User: An aspartate on a surface loop of the target, the archaeal divalent-cation tolerance protein CutA, is touched by all three CDR loops of this nanobody.

The target sequence: MNTDIQVIIVLCTAPVTEADRIAGILVRERRVACVNTAPVTSRFIWQGEECRDDENLLIMKTTRTHLKDLINRILEIHPYDVPEVIALPVIGGSGAYLDWVEASTQAP

The starting nanobody: QVQLQESGGGLVQAGGSLRLSCAVSGISLTEISSYWYRQAPGKQRELVAIIRRNGATYYADSAKGRFTISRDNTKNTVYLQMDNLKPEDTAVYYCNASQFKIEYWGQGTQVTVSS

Structure prediction before any mutation:
Amino acid sequence: MNTDIQVIIVLCTAPVTEADRIAGILVRERRVACVNTAPVTSRFIWQGEECRDDENLLIMKTTRTHLKDLINRILEIHPYDVPEVIALPVIGGSGAYLDWVEASTQAP
Amino acid sequence: QVQLQESGGGLVQAGGSLRLSCAVSGISLTEISSYWYRQAPGKQRELVAIIRRNGATYYADSAKGRFTISRDNTKNTVYLQMDNLKPEDTAVYYCNASQFKIEYWGQGTQVTVSS
């Protein structure tokens, strides 16, 4: 695997009505280059009961350098008490796109 | 059973102040994060302020510098102090809480700001 790639994917779920607010803040602050949103259905068990939620999945493209501060910022602005925020490495991609992500998350 | 009950809304002239209260029962404020939202007629509901279980706060741009979220853990009550009110602050204000990602909502209290 190529460990020199700095681009990462960060996954986060949010209420349908809040995803756009969160995405807008993070892009405007240049913490992520891009946020895709998609509707998802979540199923889980909480306190012994089955739960089913309709949510939005935010798929964020950013860099390893931003990860810690990005997680902290999401924890500040997110409408859940315990937000789902997890990161995945990018093991390859089109070079021009990866370059764009790195450029877009740097101060002007 | 977790219940949230808002109070303190009403009619106020522009430039005035109001303090909203949200009485919480069935769970301690130290076990949840708490929120204020508002919904103006014909608009989508929007976040106003957050107070986390550890006391950290966040404010939407529309609220910064004018609104203060706080809580009293002894009374198990969350507050929203609203100063320098403007007609565009007219809305139903909702108290909201989250434990993990489970949400609880109050019924709302009307705030009307006249010019």
């Amino acid at each position: 695997m190529n460990t020199d790639i700095q681009v990462i994917i960060v996954l986060c779920t949010a209420p349908v009505t809040e995803a756009d607010r969160i995405a807008g803040i993070l892009v405007r602050e240049r913490r992520v280059a891009c946020v895709n949103t998609a509707p998802v259905t979540s199923r889980f068990i909480w306190q012994g009961e089955e739960c089913r939620d309709d949510e939005n999945l935010l798929i964020m493209k950013t860099t390893r350098t931003h990860l810690k501060d990005l997680i902290n910022r999401i924890l500040e602005i997110h409408p859940y008490d315990v937000p789902e925020v997890i990161a995945l490495p990018v093991i390859g991609g089109s070079g021009a796109y990866l370059d764009w992500v790195e450029a877009s998350t740097q101060a002007p | 059973q977790v219940q949230l009950q808002e109070s303190g809304g009403g009619l106020v002239q522009a430039g005035g102040s109001l303090r909203l209260s949200c009485a919480v029962s069935g769970i301690s404020l130290t076990e949840i994060s708490s929120y204020w939202y508002r919904q103006a007629p014909g608009k989508q509901r929007e976040l106003v302020a957050i107070i986390r279980r550890n006391g950290a706060t966040y404010y939407a741009d529309s609220a910064k510098g004018r609104f203060t979220i706080s809580r009293d853990n002894t009374k198990n009550t969350v507050y929203l102090q609203m100063d320098n009110l403007k007609p565009e602050d007219t809305a139903v204000y909702y108290c909201n809480a989250s434990q993990f990602k489970i949400e609880y909502w109050g019924q709302g209290t009307q705030v009307t700001v006249s010019s």

What surrounds that aspartate?

Advisor: It is the target's D81, in a loop running from H78 to V82. Nearby on the target are the helix residues L75, E76 and I77, the aromatic strand residues F44 and W46, and the acidic E18, D53 and E55. Numbering is sequential along each chain and follows no antibody scheme. All structures and outcomes here are computed, so binding is predicted and never measured. Each variant edits the nanobody and is compared with the reference, the best design so far.

User: What happens with Y35→H, R52→I and Q99→W? Y35 hydrogen-bonds to the backbone of the target's P79, R52 to the target's backbone at L75, E76, H78 and Y80, and Q99 rests against its W46.

Advisor: The modelled interface deteriorates sharply, and no reliable binding mode emerges. Isoleucine cannot replace arginine's side-chain hydrogen bonds, a plausible cause, though the other edits may contribute.

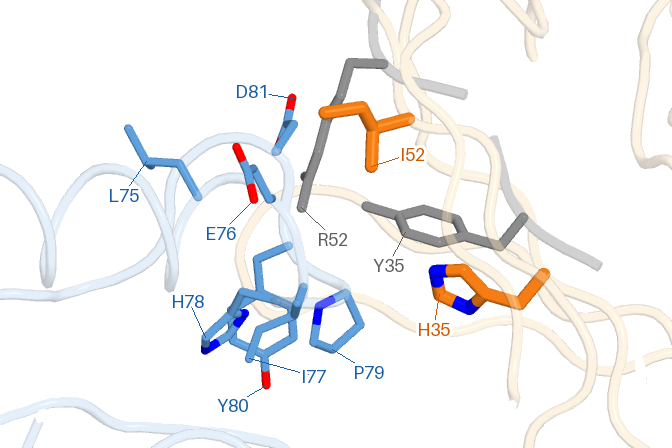
R52→I and Y35→H beside target residues L75 to D81, with old side chains gray, new ones orange and the target blue. In every panel, a dashed line is a polar contact in that particular model; the discussion ignores those that don't recur across predictions.

User: And R52→Y, R53→V and Q99→G? Besides those contacts of R52 and Q99, this involves the salt bridge from the nanobody's R53 to the target's D81.

Advisor: The combination is computed to be highly unfavorable, leaving the nanobody's placement uncertain. Removing both CDR2 arginines probably costs the backbone hydrogen bonds and the charge pairing together.

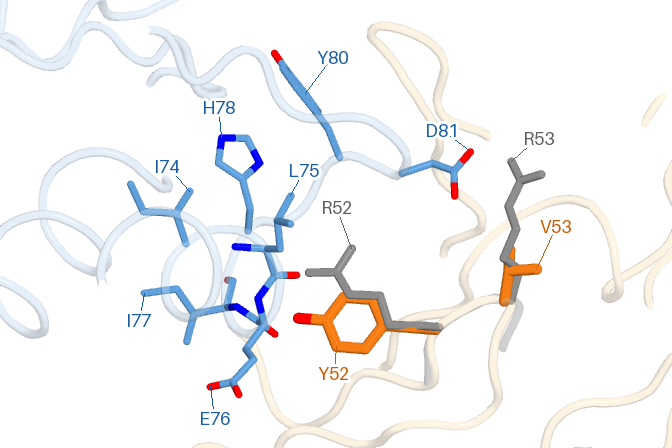
R52→Y and R53→V, laid onto the earlier design's pose, near target L75, E76, H78, Y80 and D81.

User: Suppose R53 stays, and R52→Y and Q99→G come with I102→P. In CDR3, I102 lies against the target's F44 and W46.

Advisor: The modelled interface deteriorates severely, with no dependable pose, so keeping R53 is not enough. Proline may distort CDR3, and tyrosine cannot copy arginine's spread of hydrogen-bond donors. Since R52 and Q99 change together each time, their roles cannot be separated.

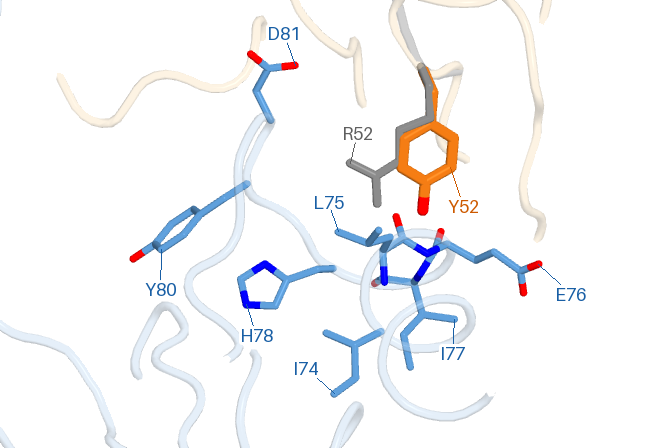
R52→Y, laid onto the earlier design's pose, near target L75, E76, H78 and Y80.

User: What about S33→R, R53→N and S98→Y? S33 hydrogen-bonds to the target's D81 and R53 pairs with its charge, while S98 bonds to its backbone and touches the neighboring Y80.

Advisor: These edits are computed to be very unfavorable, and the complex cannot be placed with confidence. The serines fit closely around D81, so large replacements may crowd it just as its salt bridge is removed.

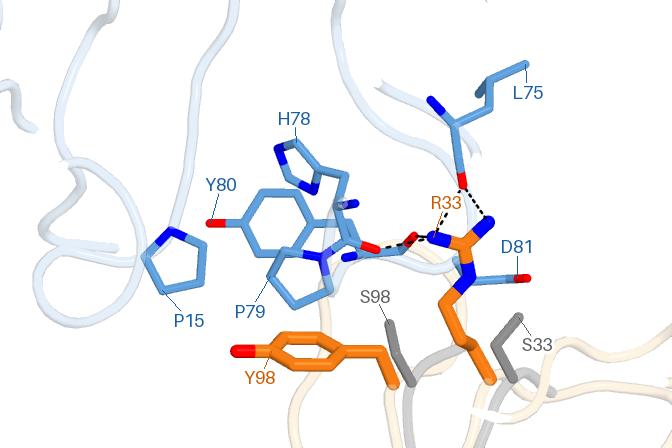
S33→R and S98→Y around target P79, Y80 and D81.

User: How do S33→Y, R53→N and S98→N fare, at the same positions around the target's D81?

Advisor: Again the modelled interface deteriorates greatly, without a trustworthy pose. Asparagine at 98 is much smaller than tyrosine, but position 33 is still bulky and position 53 uncharged. Any of these edits could be responsible.

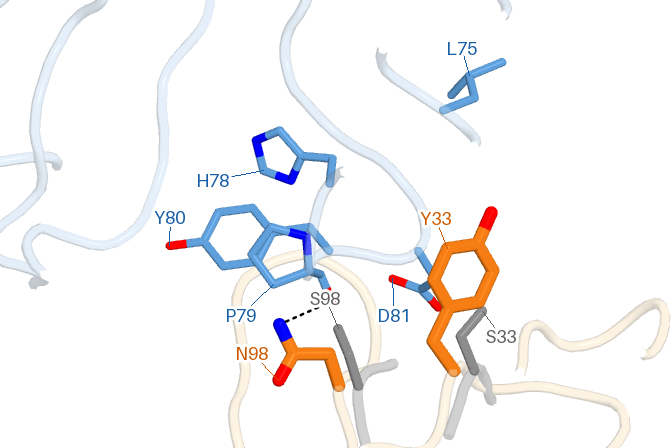
S98→N and S33→Y around target P79, Y80 and D81.

User: Within CDR3, consider F100→G, K101→R and E103→R. F100 touches the target's W46 and V82, and its backbone hydrogen-bonds to D81 and V82. K101 lies against the target's F44 and Y80 and forms salt bridges with its D53 and E55. E103 only grazes its P15, P79 and Y80.

Advisor: The modelled interface improves, and this variant becomes the reference. G100 keeps the backbone bonds but gives up the side-chain packing. R101 keeps its predecessor's contacts except for D53. R103 settles against the target's P15 and Y80 and forms a salt bridge with its E18. The nanobody's Y35 and Y37 also gain hydrogen bonds, to the target's H78 backbone and E18 respectively. Reversing the charge near E18 is a likely benefit, although this variant alone cannot establish that.

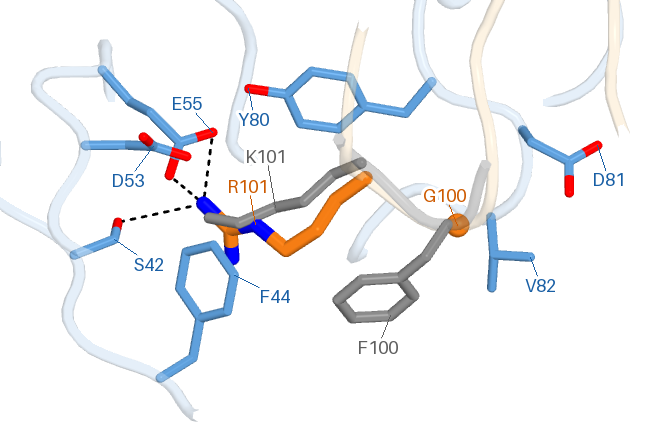
K101→R and F100→G among target F44, D53, E55, Y80, D81 and V82.

User: What does R101→K do alone? The arginine touches the target's F44 and Y80 and pairs with its E55.

Advisor: The modelled interface is essentially unchanged, so the reference keeps R101. Lysine makes the same contacts. Both residues offer a long hydrocarbon stem for the aromatic rings and a positive tip for the acid, which probably makes them interchangeable here.

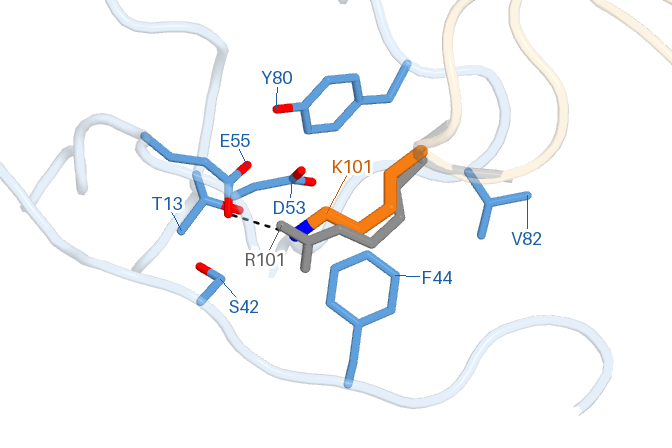
R101→K near target F44, D53, E55 and Y80.

User: And R103→E alone, where the arginine meets the target's P15, Y80 and E18?

Advisor: That reversal is computed to be strongly unfavorable, and the pose becomes unreliable. Glutamate cannot form the salt bridge and probably repels E18. This isolates R103 as important in the current reference, and suggests that it drove the earlier gain.

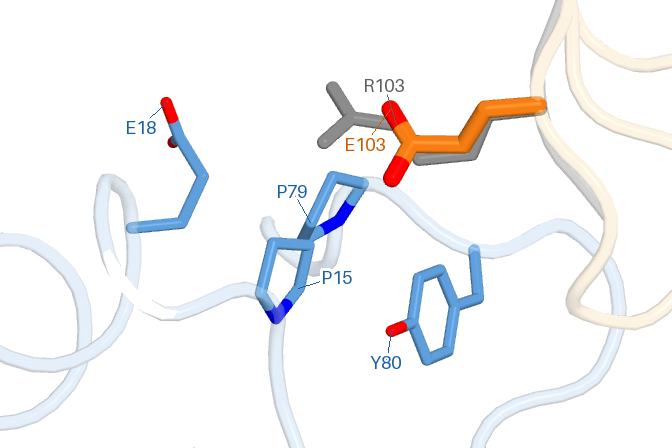
R103→E near target P15, E18, P79 and Y80.

User: What about R101→G, at the position contacting the target's F44, Y80 and E55?

Advisor: The modelled interface deteriorates drastically, with no credible placement. Glycine has neither the stem nor the charge, and may loosen a loop that already contains G100. Given that lysine works as well as arginine, a long, positive side chain appears to be what matters.

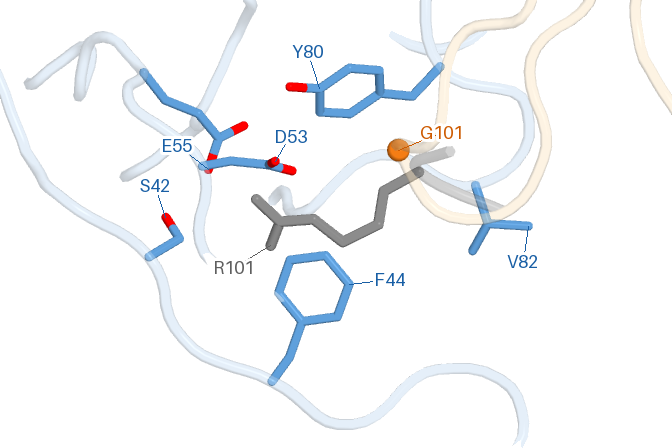
R101→G, laid onto the earlier design's pose, near target F44, E55 and Y80.

User: In CDR2, I50 rests on the target's I77. What does I50→V do?

Advisor: It is computed to be very unfavorable, although it removes just one carbon. Valine makes no consistent contact with the target. The likely explanation is reach: isoleucine spans the gap to I77, and the shorter side chain leaves that hydrophobic contact open.

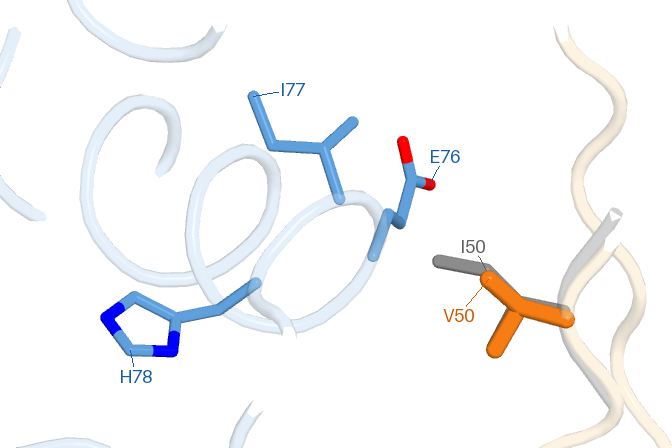
I50→V beside target E76, I77 and H78.

User: And Y104→F, where the tyrosine only brushes the target's W46?

Advisor: The modelled interface stays about the same, and Y104 is retained. Phenylalanine has no lasting contact with the target. This position is at the edge of the site, where the hydroxyl seems to contribute little.

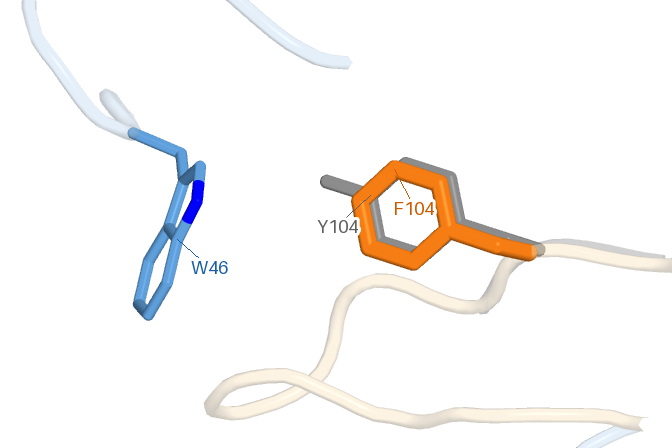
Y104→F near target W46.

User: What follows from G100→I? The glycine meets the target only through backbone hydrogen bonds to D81 and V82.

Advisor: This edit is computed to be favorable, and it gives a new reference. I100 keeps those bonds and restores packing against the target's W46 and V82, while the nanobody's Y35 gains a hydrogen bond to the target's Y80 backbone. A hydrophobic side chain probably helps by covering nonpolar surface that glycine leaves bare, and it may also stiffen the loop.

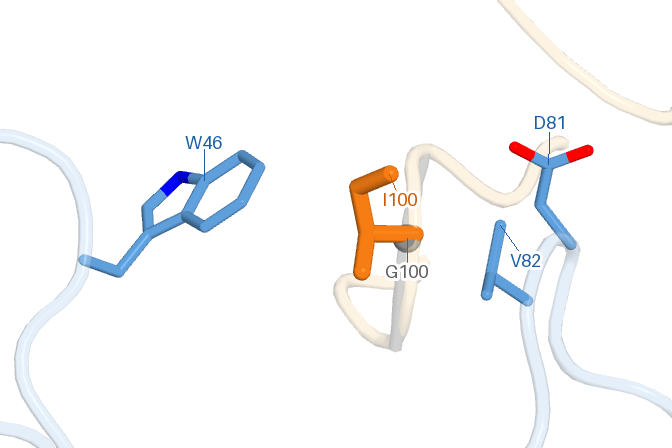
G100→I beside target W46, D81 and V82.

User: Take R53→N, R101→W and I102→L. R53 pairs with the target's D81. R101 now pairs with both its D53 and E55 while touching F44 and Y80, and I102 contacts its F44 and W46.

Advisor: The modelled interface deteriorates heavily, and no convincing pose remains. Losing positive charges opposite the target's acids is a likely cause, and tryptophan may also be too broad for the space. The milder leucine edit cannot be judged separately.

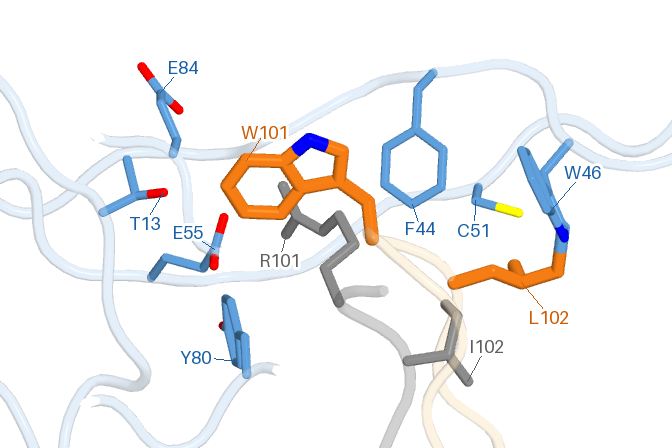
R101→W and I102→L near target F44, W46, E55 and Y80.

User: How about E31→Q, Y35→D and S98→I? E31 skims the target's D81, Y35 hydrogen-bonds to the target's backbone from H78 to Y80 and rests on P79, and S98 sits against its Y80 and D81.

Advisor: Together they are computed to be highly unfavorable, with the binding mode left in doubt. Aspartate is short and negative, a poor match for backbone carbonyls, and isoleucine has no hydroxyl to replace serine's. Either could explain the result.

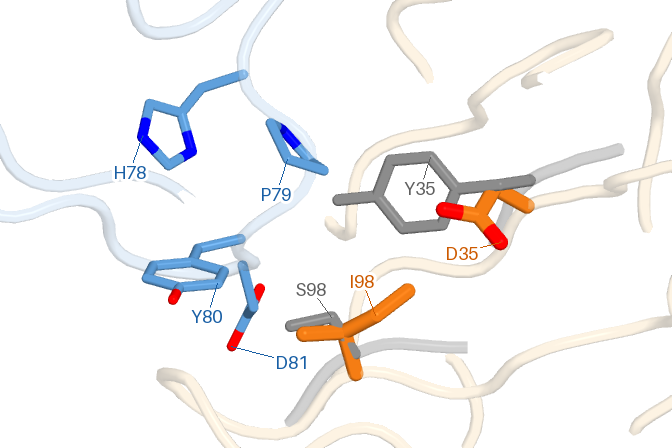
S98→I and Y35→D along target H78, P79, Y80 and D81.

User: What of Y35→M, Y58→P and R101→K? Y35 holds that same backbone stretch, Y58 touches the target's I77, and R101 sits among its F44, Y80, D53 and E55.

Advisor: The modelled interface deteriorates, though less drastically. M35 still touches the target's P79 but loses the hydrogen bonds, P58 contacts its E76 instead of I77, and the nanobody's R52 loses its packing against L75. K101 preserves the arginine's contacts and made little difference on its own, so the lost tyrosines are the likelier cause.

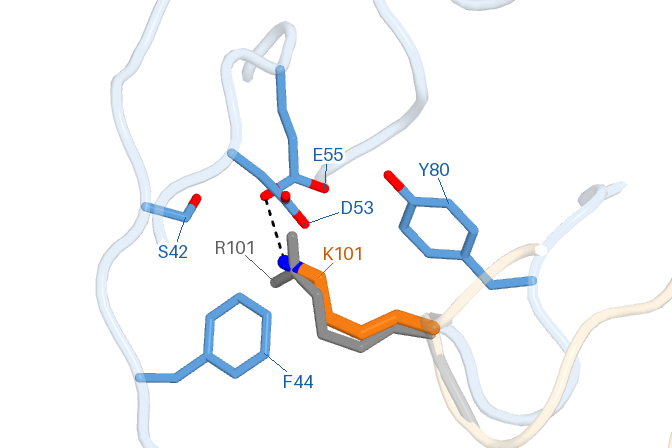
R101→K among target F44, D53, E55 and Y80.

User: And I32→V, N54→Y and I100→F? I32 lightly touches the target's D81, N54 has no regular target contact, and I100 lies against the target's W46 and V82, with backbone bonds to D81 and V82.

Advisor: The modelled interface improves, making this the reference. F100 has the same partners as isoleucine, V32 still only grazes D81, and Y54 stays clear of the target. The nanobody's R52 loses its packing against the target's L75 here too. An aromatic ring may fit W46 better, but the contacts do not explain the gain, and no edit is isolated.

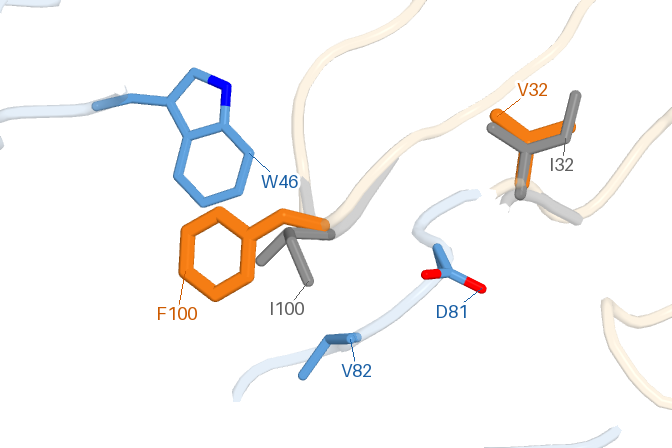
I100→F and I32→V near target W46, D81 and V82.

User: What happens with R53→L, R101→H and R103→I? These arginines pair, in order, with the target's D81, its D53 and E55, and its E18.

Advisor: This variant is computed to be strongly unfavorable, and its pose is unresolved. Leucine and isoleucine are uncharged, and histidine is shorter and mostly neutral, so the salt bridges across the site are probably lost together.

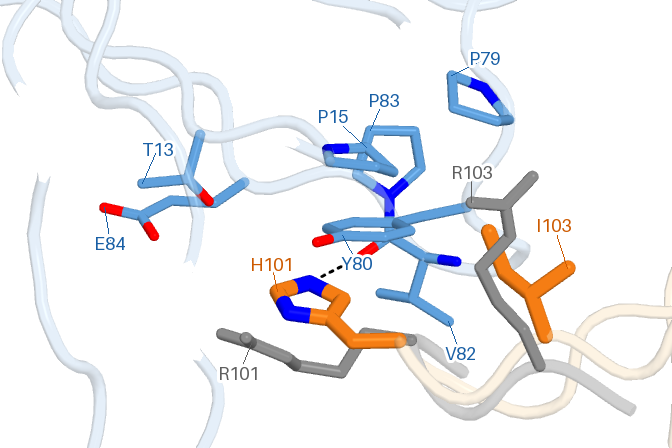
R101→H and R103→I near target P15, P79, Y80 and V82.

User: Which design is best overall, and what does this target want?

Advisor: The best carries I32→V, N54→Y, K101→R and E103→R, with position 100 back at its original phenylalanine. Its modelled interface improves greatly over the start and is predicted with confidence.

Its sequence: QVQLQESGGGLVQAGGSLRLSCAVSGISLTEVSSYWYRQAPGKQRELVAIIRRYGATYYADSAKGRFTISRDNTKNTVYLQMDNLKPEDTAVYYCNASQFRIRYWGQGTQVTVSS

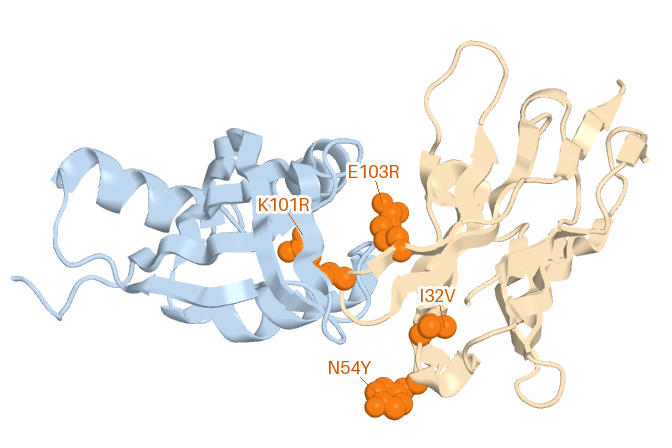
The whole final complex, with the target pale blue, the nanobody pale orange and side chains that differ from the start as orange spheres.

The predictions favor long, positive side chains facing the target's acids: arginine at nanobody position 103 for E18, and arginine or lysine at 101 for D53 and E55. They also favor hydrophobic side chains with enough reach: isoleucine at 50 for the target's I77, and phenylalanine or isoleucine at 100 for its W46 and V82, alongside backbone bonds to D81 and V82.

With less certainty, because these positions change only in groups, they favor keeping the nanobody's Y35 and R52 as hydrogen-bond donors to the target's backbone, and R53 and the small S33 and S98 around the target's D81. The same goes for its Y58 against I77, and its Q99 and I102 by W46. Position 104 accepts tyrosine or phenylalanine.

They weigh against an acid at 103, glycine at 101, valine at 50, and combinations that crowd the target's D81 or strip away the nanobody's positive charges.